Replacements in a nanobody against a nuclear transport factor 2 family protein

The target is a nuclear transport factor 2 family protein from Gammaproteobacteria.

Target sequence: MEHTLIQAVIDAEQQLRSAMVCSNIETLHDLLADELIFINHLGHRVSKQEDIALHQSGLLSITSIALSGMQVHAYGDCGLVHVNADITANYQGAESNGCFAFSRVWLKKGQKVQVISAQSTPVVA

Starting nanobody (VHH) binder, numbered sequentially along the chain: QLQLVESGGGLVQAGGSMRLSCAASRNIRNYVVGWHRQAPGKQRELVAKIVFGFSKYADSVKGRFTISRDNTKNTVYLQMNSLKVEDTAVYYCAASELNSTEEYWGQGTQVTVSS

The predicted pose of the binder on its target:
């Protein structure tokens, strides 16, 4: 297990959280792979370009993300992340608040890591 | 450099329907496109916006208006149903490319709803 990959993924997860809350388009471009498929909390398949467009247009506005229970495992050049997120957000004009279980796959690409796959599942109380 | 031309406006009775079109001079797949309106003496307000298959509406038009796009015709539509006198305004199409701060605006089309 390469601990530098795990630490890079942990750091990238914090950068991703901050970028989503701030709608930091440049950082999102750096962290999301061009081939990304994200399956969101409604089951929609969202590409990198679509995810960035949601932030840029204001159709997705995230007020807060509080992460808990993060687990990171390394498999070769991949970092597998499982984490819960308490999110306050507005999505396409509707409140989209809740707790979500995320699975993300980060891939080492040269000196950086990028998300190549992600899925969000609502946590039912 | 992007040109936007609105059409479809005019006079309509309250309760009626009308469809506005915004024709773009080139492919707008990677653009955020919105309809705005400005009534006399009021500030311009967002009516609806669309990017890819995602959309958002002003509260005053939810359930009555539908924004859609046809990328093969480089056109965005605003279908307006159950029109009210307070919907009377000049309607403008606006677009901005993803990863750009530049906005493009059409000249506007007048919509007048009579009682």
């Amino acid at each position: 297990m390469e601990h530098t990959l795990i630490q890079a993924v942990i750091d990238a997860e914090q950068q991703l959280r901050s970028a989503m809350v701030c709608s930091n388009i440049e950082t999102l471009h750096d962290l999301l792979a061009d081939e990304l498929i994200f399956i969101n909390h409604l089951g929609h398949r969202v590409s990198k370009q679509e995810d960035i467009a949601l932030h840029q247009s204001g159709l997705l506005s995230i007020t807060s993300i509080a992460l808990s229970g993060m687990q990171v495992h390394a498999y070769g050049d991949c970092g597998l992340v499982h984490v819960n997120a308490d999110i306050t957000a507005n999505y396409q004009g509707a409140e989209s608040n809740g707790c979500f279980a995320f699975s993300r796959v980060w891939l080492k690409k040269g000196q950086k890591v990028q998300v190549i796959s992600a899925q969000s599942t609502p946590v039912v109380a | 450099q992007l040109q936007l031309v609105e059409s479809g406006g005019g006079l309509v009775q309250a309760g009626g329907s009308m469809r506005l079109s915004c024709a773009a001079s080139r492919n707008i797949r990677n653009y955020v496109v919105g309809w705005h309106r400005q009534a006399p003496g009021k500030q311009r307000e967002l009516v609806a916006k669309i990017v890819f298959g995602f959309s958002k509406y002003a509260d005053s038009v939810k359930g009555r208006f539908t924004i859609s796009r046809d990328n093969t015709k480089n056109t965005v539509y605003l279908q307006m149903n159950s029109l009210k006198v307070e919907d009377t305004a000049v309607y403008y199409c606006a677009a901005s490319e993803l990863n750009s701060t530049e906005e493009y605006w059409g000249q506007g089309t007048q919509v007048t709803v009579s009682s």

All structures and effects on binding described here are computed, not measured.

(1) The N30S/K56V variant is predicted to have lower affinity than the starting design. In the starting binder, N30 in CDR1 hydrogen-bonds to target Q49, and K56 in CDR2 lies against target L59. Both new side chains are shorter and may fail to reach these partners, but the variant cannot be placed reliably on the target, and neither replacement can be blamed alone. The starting design is kept.

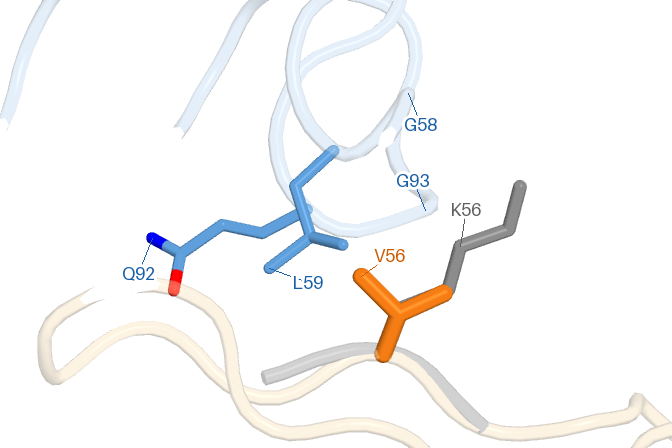
K56V, with the variant laid onto the earlier design's pose, showing the old side chain in gray, the new one in orange and target G58, L59, Q92 and G93 in blue. These views use one predicted model apiece and draw its polar contacts as dashes; only those that persist from model to model count as bonds in the text.

(2) Compared with the best design so far, the F54N variant is predicted to bind far worse. F54 in CDR2 rests against target E50, L54 and Q92. Asparagine is smaller and polar, and probably cannot cover the leucine and the aliphatic parts of the other two side chains as a ring does. Its own contacts are uncertain because no dependable bound structure emerges. F54 stays.

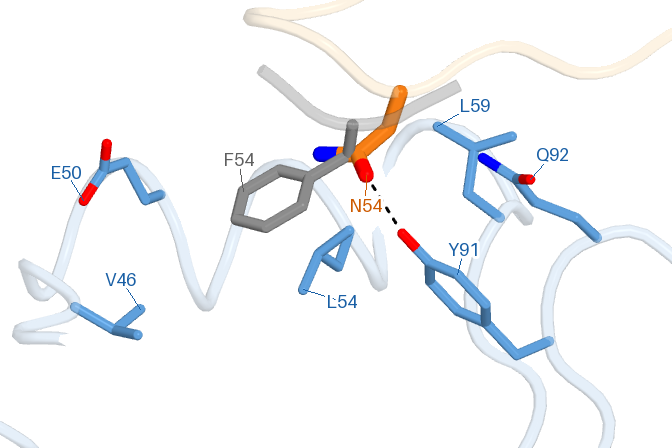
F54N, with target V46, E50, L54, L59, Y91 and Q92.

(3) The modelled interaction of the V51L/E97T variant loses strength against the best design so far. V51 in CDR2 sits against A53 in a target helix, while E97 in CDR3 only grazes target Q56. Leucine may crowd the close fit with the alanine, or threonine may alter the CDR3 loop. The variant's position on the target is too uncertain to tell, and both replacements are dropped.

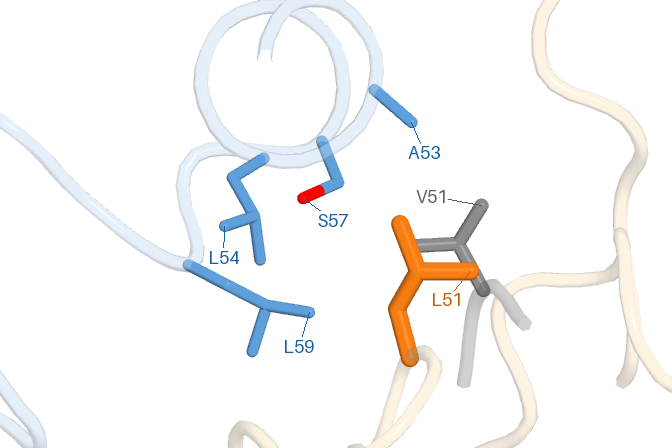
V51L, with target A53, L54, S57 and L59.

(4) In this model, F52S appears to leave the binder much worse at binding the target. The ring of F52 in CDR2 lies across Q49, E50 and A53 of the target helix. Serine is presumably too small and polar to cover that surface, although the variant yields no reliable complex to confirm this. F52 is retained.

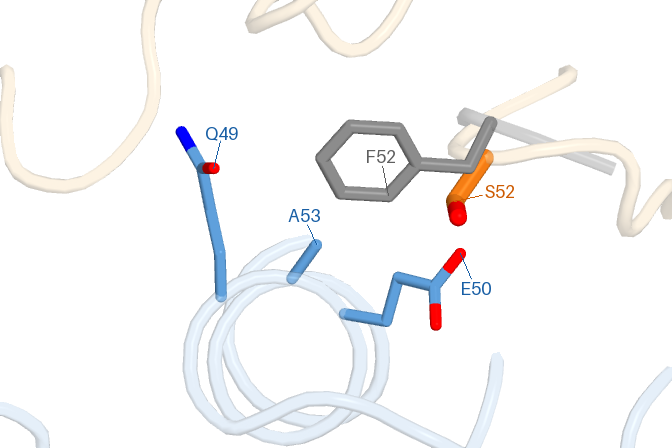
F52S, with the variant laid onto the earlier design's pose, beside target Q49, E50 and A53.

(5) For the binder in complex with the target, L98I/N99L is predicted to enhance affinity. In CDR3, I98 meets target A53 as L98 did. L99 keeps the hydrogen bond from its backbone to target Q56 and adds contacts with target I25 and I52, while binder N30 loses its hydrogen bond to target Q49. The new hydrophobic contacts plausibly outweigh that loss, though I98 may also contribute. Both replacements are carried forward.

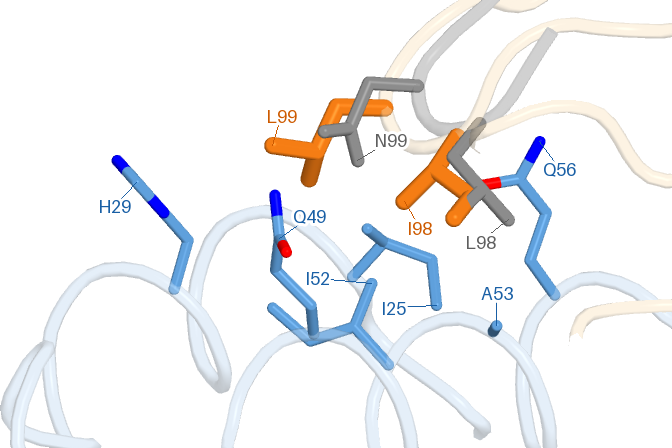
L98I/N99L, with target I25, H29, Q49, I52, A53 and Q56.

(6) Set against the best design so far, the E97D variant has far worse predicted binding. E97 in CDR3 by now forms a hydrogen bond through its backbone to target Q56. Aspartate keeps the charge but is one methylene shorter, which might disturb the loop shape that presents this backbone. No trustworthy bound structure is obtained, so the cause remains open. E97 stays.

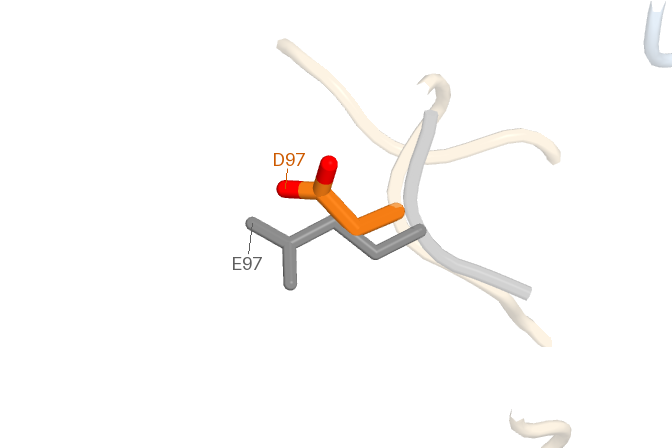
E97D, with no target residue close enough to be drawn.

(7) The computed interaction of the S96Q variant gains strength over the best design so far. Both serine and glutamine at this CDR3 position make only marginal contact with target Q56, so the contacts do not explain the gain. Q96 is carried forward.

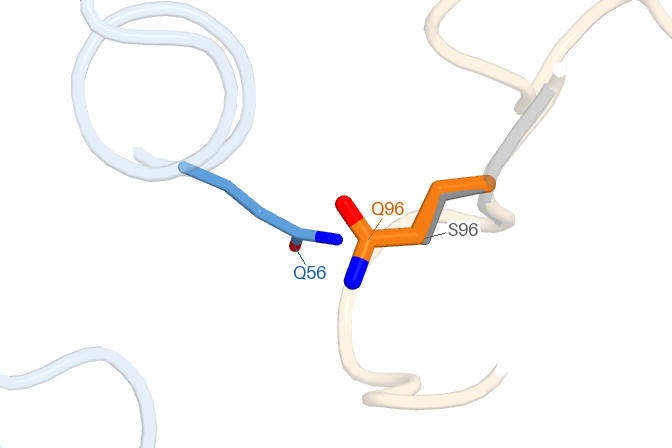
S96Q, with target Q56.

(8) In this model, F54Y/S100K appears to make the binder better at binding the target. Y54 preserves the aromatic contact with target E50, L54 and Q92, and K100 in CDR3 bonds to target Q56 through its backbone, as S100 did. The tyrosine hydroxyl may suit its partly polar surroundings, but the unchanged contacts neither explain the gain nor assign it to one replacement. Both are kept.

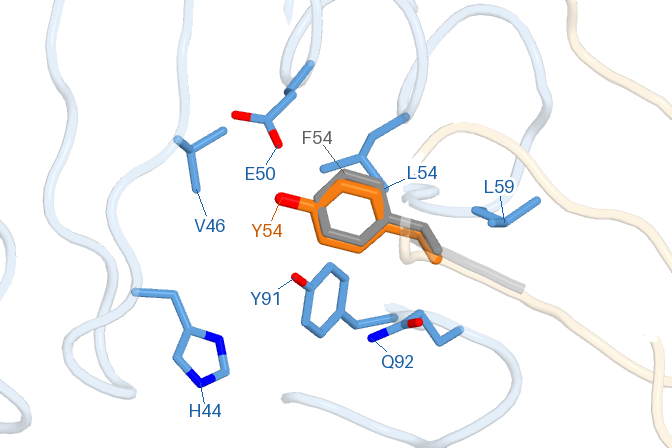
F54Y, with target H44, V46, E50, L54, L59, Y91 and Q92.

(9) V32I is predicted to be an affinity-enhancing replacement. V32 in CDR1 contacts target S57, whereas I32 reaches both S57 and Q56. The extra carbon probably fills space beside the target helix while preserving a branched, nonpolar shape. I32 joins the best design so far.

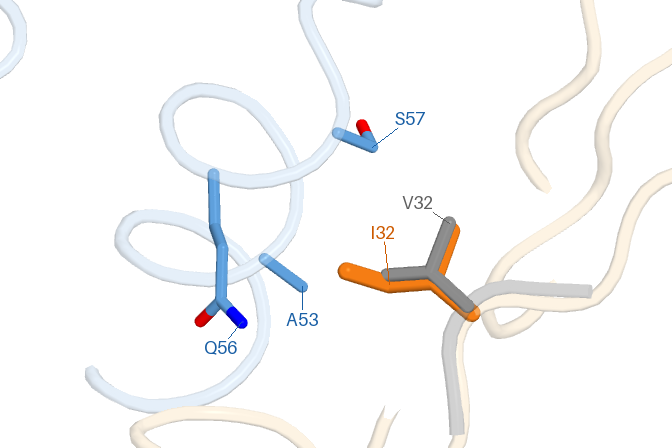
V32I, with target A53, Q56 and S57.

(10) The F52N/K56S variant is computed to bind far worse than the best design so far. Where F52 covered target Q49, E50 and A53, N52 merely brushes E50. S56 keeps the contact that K56 made with target L59 and adds one with target Q92. Loss of the ring is the likelier cause, in line with F52S, although an effect of K56S cannot be excluded. Neither is adopted.

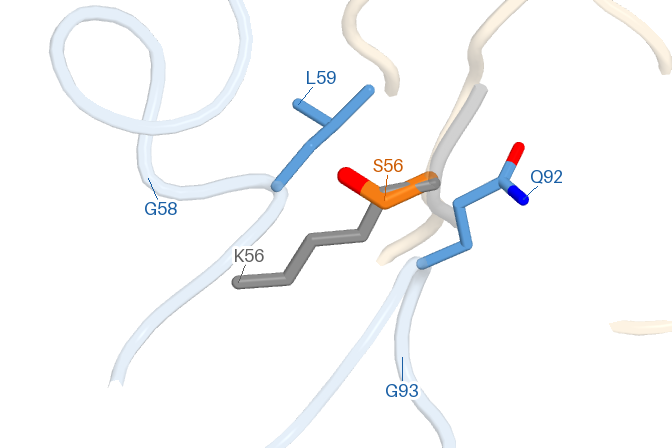
K56S, with target G58, L59, Q92 and G93.

(11) The modelled interaction of the V33I variant keeps about the strength of the best design so far. Neither valine nor isoleucine at this CDR1 position makes a persistent contact with the target. Unlike at neighbouring position 32, the added carbon apparently finds no target surface to cover. V33 remains.

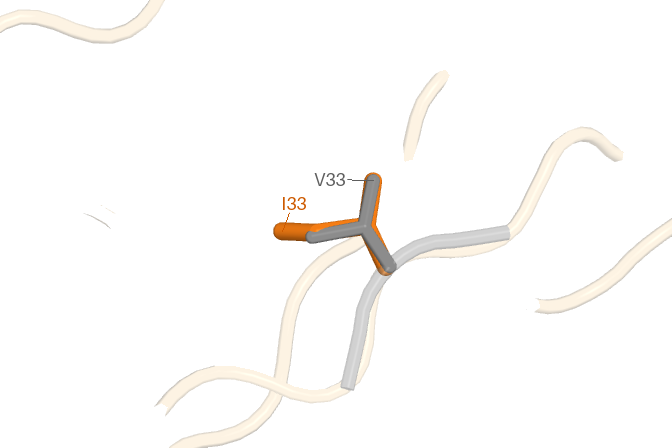
V33I, with no target residue near enough to be shown.

(12) In this model, T101K appears to leave the binder no better or worse at binding the target. T101 in CDR3 has no stable target contact, and K101 only just reaches target E26. The charges are complementary, but so glancing an approach probably contributes little. T101 is kept.

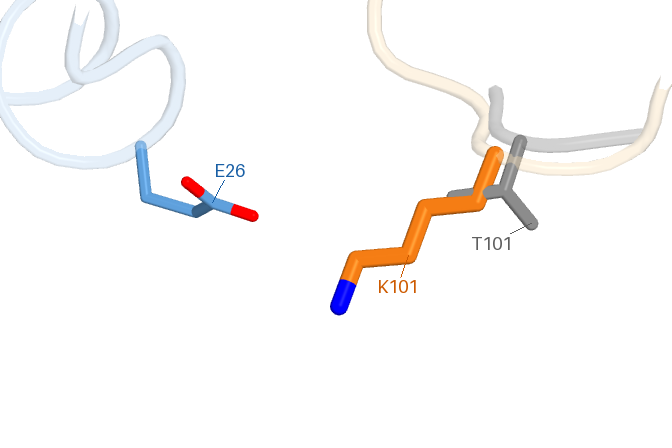
T101K, with target E26.

(13) The S55T/L99G variant is predicted to reduce affinity sharply. T55 in CDR2 retains the backbone hydrogen bond to target Q92, and G99 retains the one to target Q56. Glycine, however, gives up the contacts that L99 now makes with target I25, H29 and I52, and may also loosen the loop. A new hydrogen bond from binder Q96 to target Q56 does not appear to compensate. The variant is discarded.

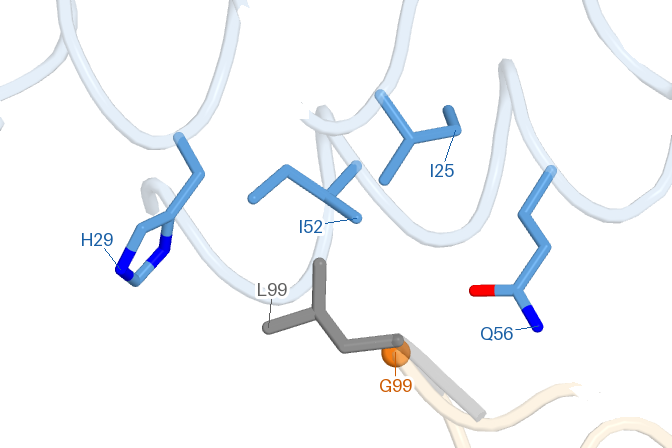
L99G, with target I25, H29, I52 and Q56.

(14) Compared with the best design so far, the G53S variant has roughly equivalent predicted binding. Glycine and serine at this CDR2 position both just skim target Q92, so the small added side chain seems to be tolerated without offering anything new. G53 stays.

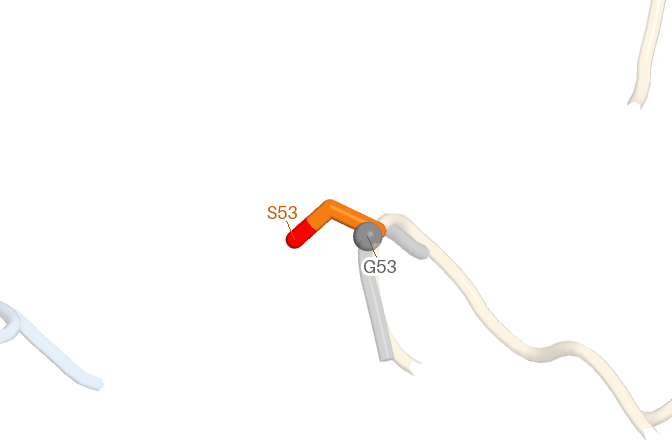
G53S, with no target residue close enough to be drawn.

(15) The interaction made by the S55T variant is expected to be about as strong as that of the best design so far. The hydrogen bond to target Q92 comes from the binder's backbone and persists with either side chain. Because S55T is neutral alone, the large loss in variant 13 points to L99G. S55 is retained.

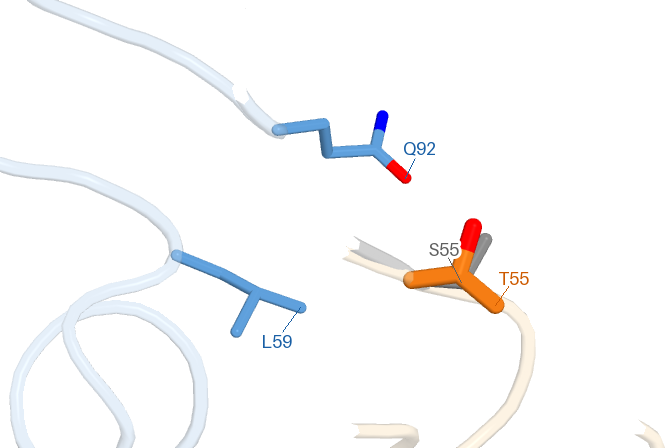
S55T, with target L59 and Q92.

(16) In this model, F52I/Y54R appears to leave the binder far worse at binding the target. I52 touches target E50 and L54 but loses the contacts of F52 with target Q49 and A53. Y54 lies against target E50, L54, Y91 and Q92, whereas R54 keeps L54 and Q92, hydrogen-bonds to Y91 and loses E50. Neither a branched aliphatic side chain nor a new hydrogen bond seems enough to offset removing both rings, though the two effects cannot be separated. Neither replacement is kept.

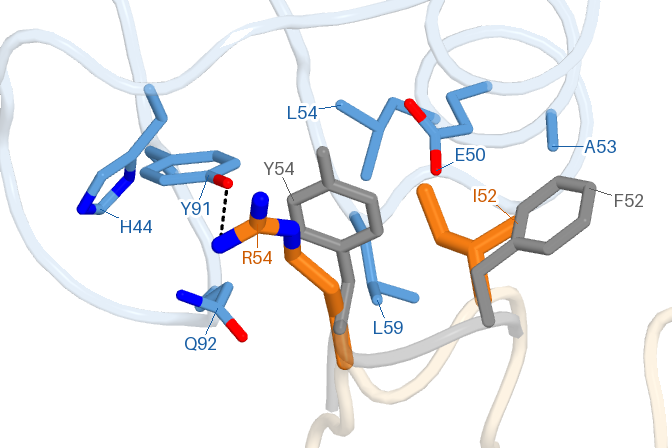
F52I/Y54R, with target H44, E50, A53, L54, L59, Y91 and Q92.

The best design overall is variant 9, which carries V32I/F54Y/S96Q/L98I/N99L/S100K. It is predicted to bind far better than the starting design, and its interface is modelled with confidence.

Final sequence: QLQLVESGGGLVQAGGSMRLSCAASRNIRNYIVGWHRQAPGKQRELVAKIVFGYSKYADSVKGRFTISRDNTKNTVYLQMNSLKVEDTAVYYCAAQEILKTEEYWGQGTQVTVSS

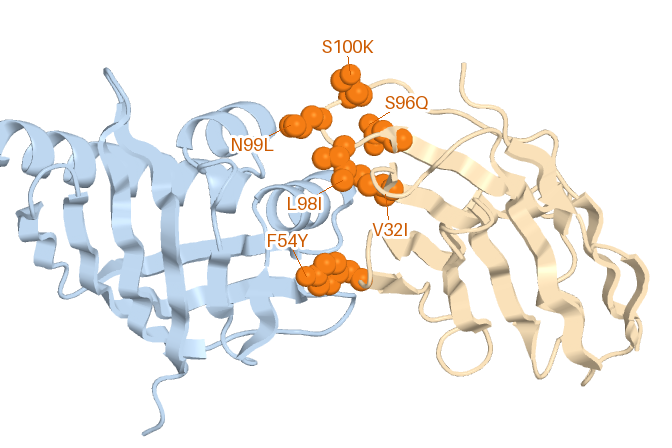
The whole final complex, with the target in pale blue, the binder in pale orange and the side chains that differ from the start as orange spheres.

The predictions favor a binder that covers the target's helical surface from Q49 to S57 with aromatic and aliphatic side chains. In CDR2, this means phenylalanine at 52, over target Q49, E50 and A53, and an aromatic ring at 54, where tyrosine meets target E50, L54, Y91 and Q92. They also favor leucine at binder position 99, against target I25, H29 and I52, and isoleucine over valine at 32, against target Q56 and S57. Binder V51 and I98 both meet target A53, and binder K56 rests on target L59.

Hydrogen bonds complete the modelled interface. The backbones of binder E97, L99 and K100 bond to target Q56, and that of binder S55 to target Q92. Binder K49 and framework K62, neither of which is varied, bond to the backbones of target S57 and G93, respectively. Glutamine is favored over serine at binder position 96, for no reason evident in the contacts.

The predictions argue most strongly against removing the binder's rings at 52 and 54, reducing L99 to glycine, or shortening E97 to aspartate. They also disfavor N30S/K56V and V51L/E97T as pairs. The replacements tried at binder positions 33, 53, 55 and 101 add no substantial target contact and bring no predicted gain.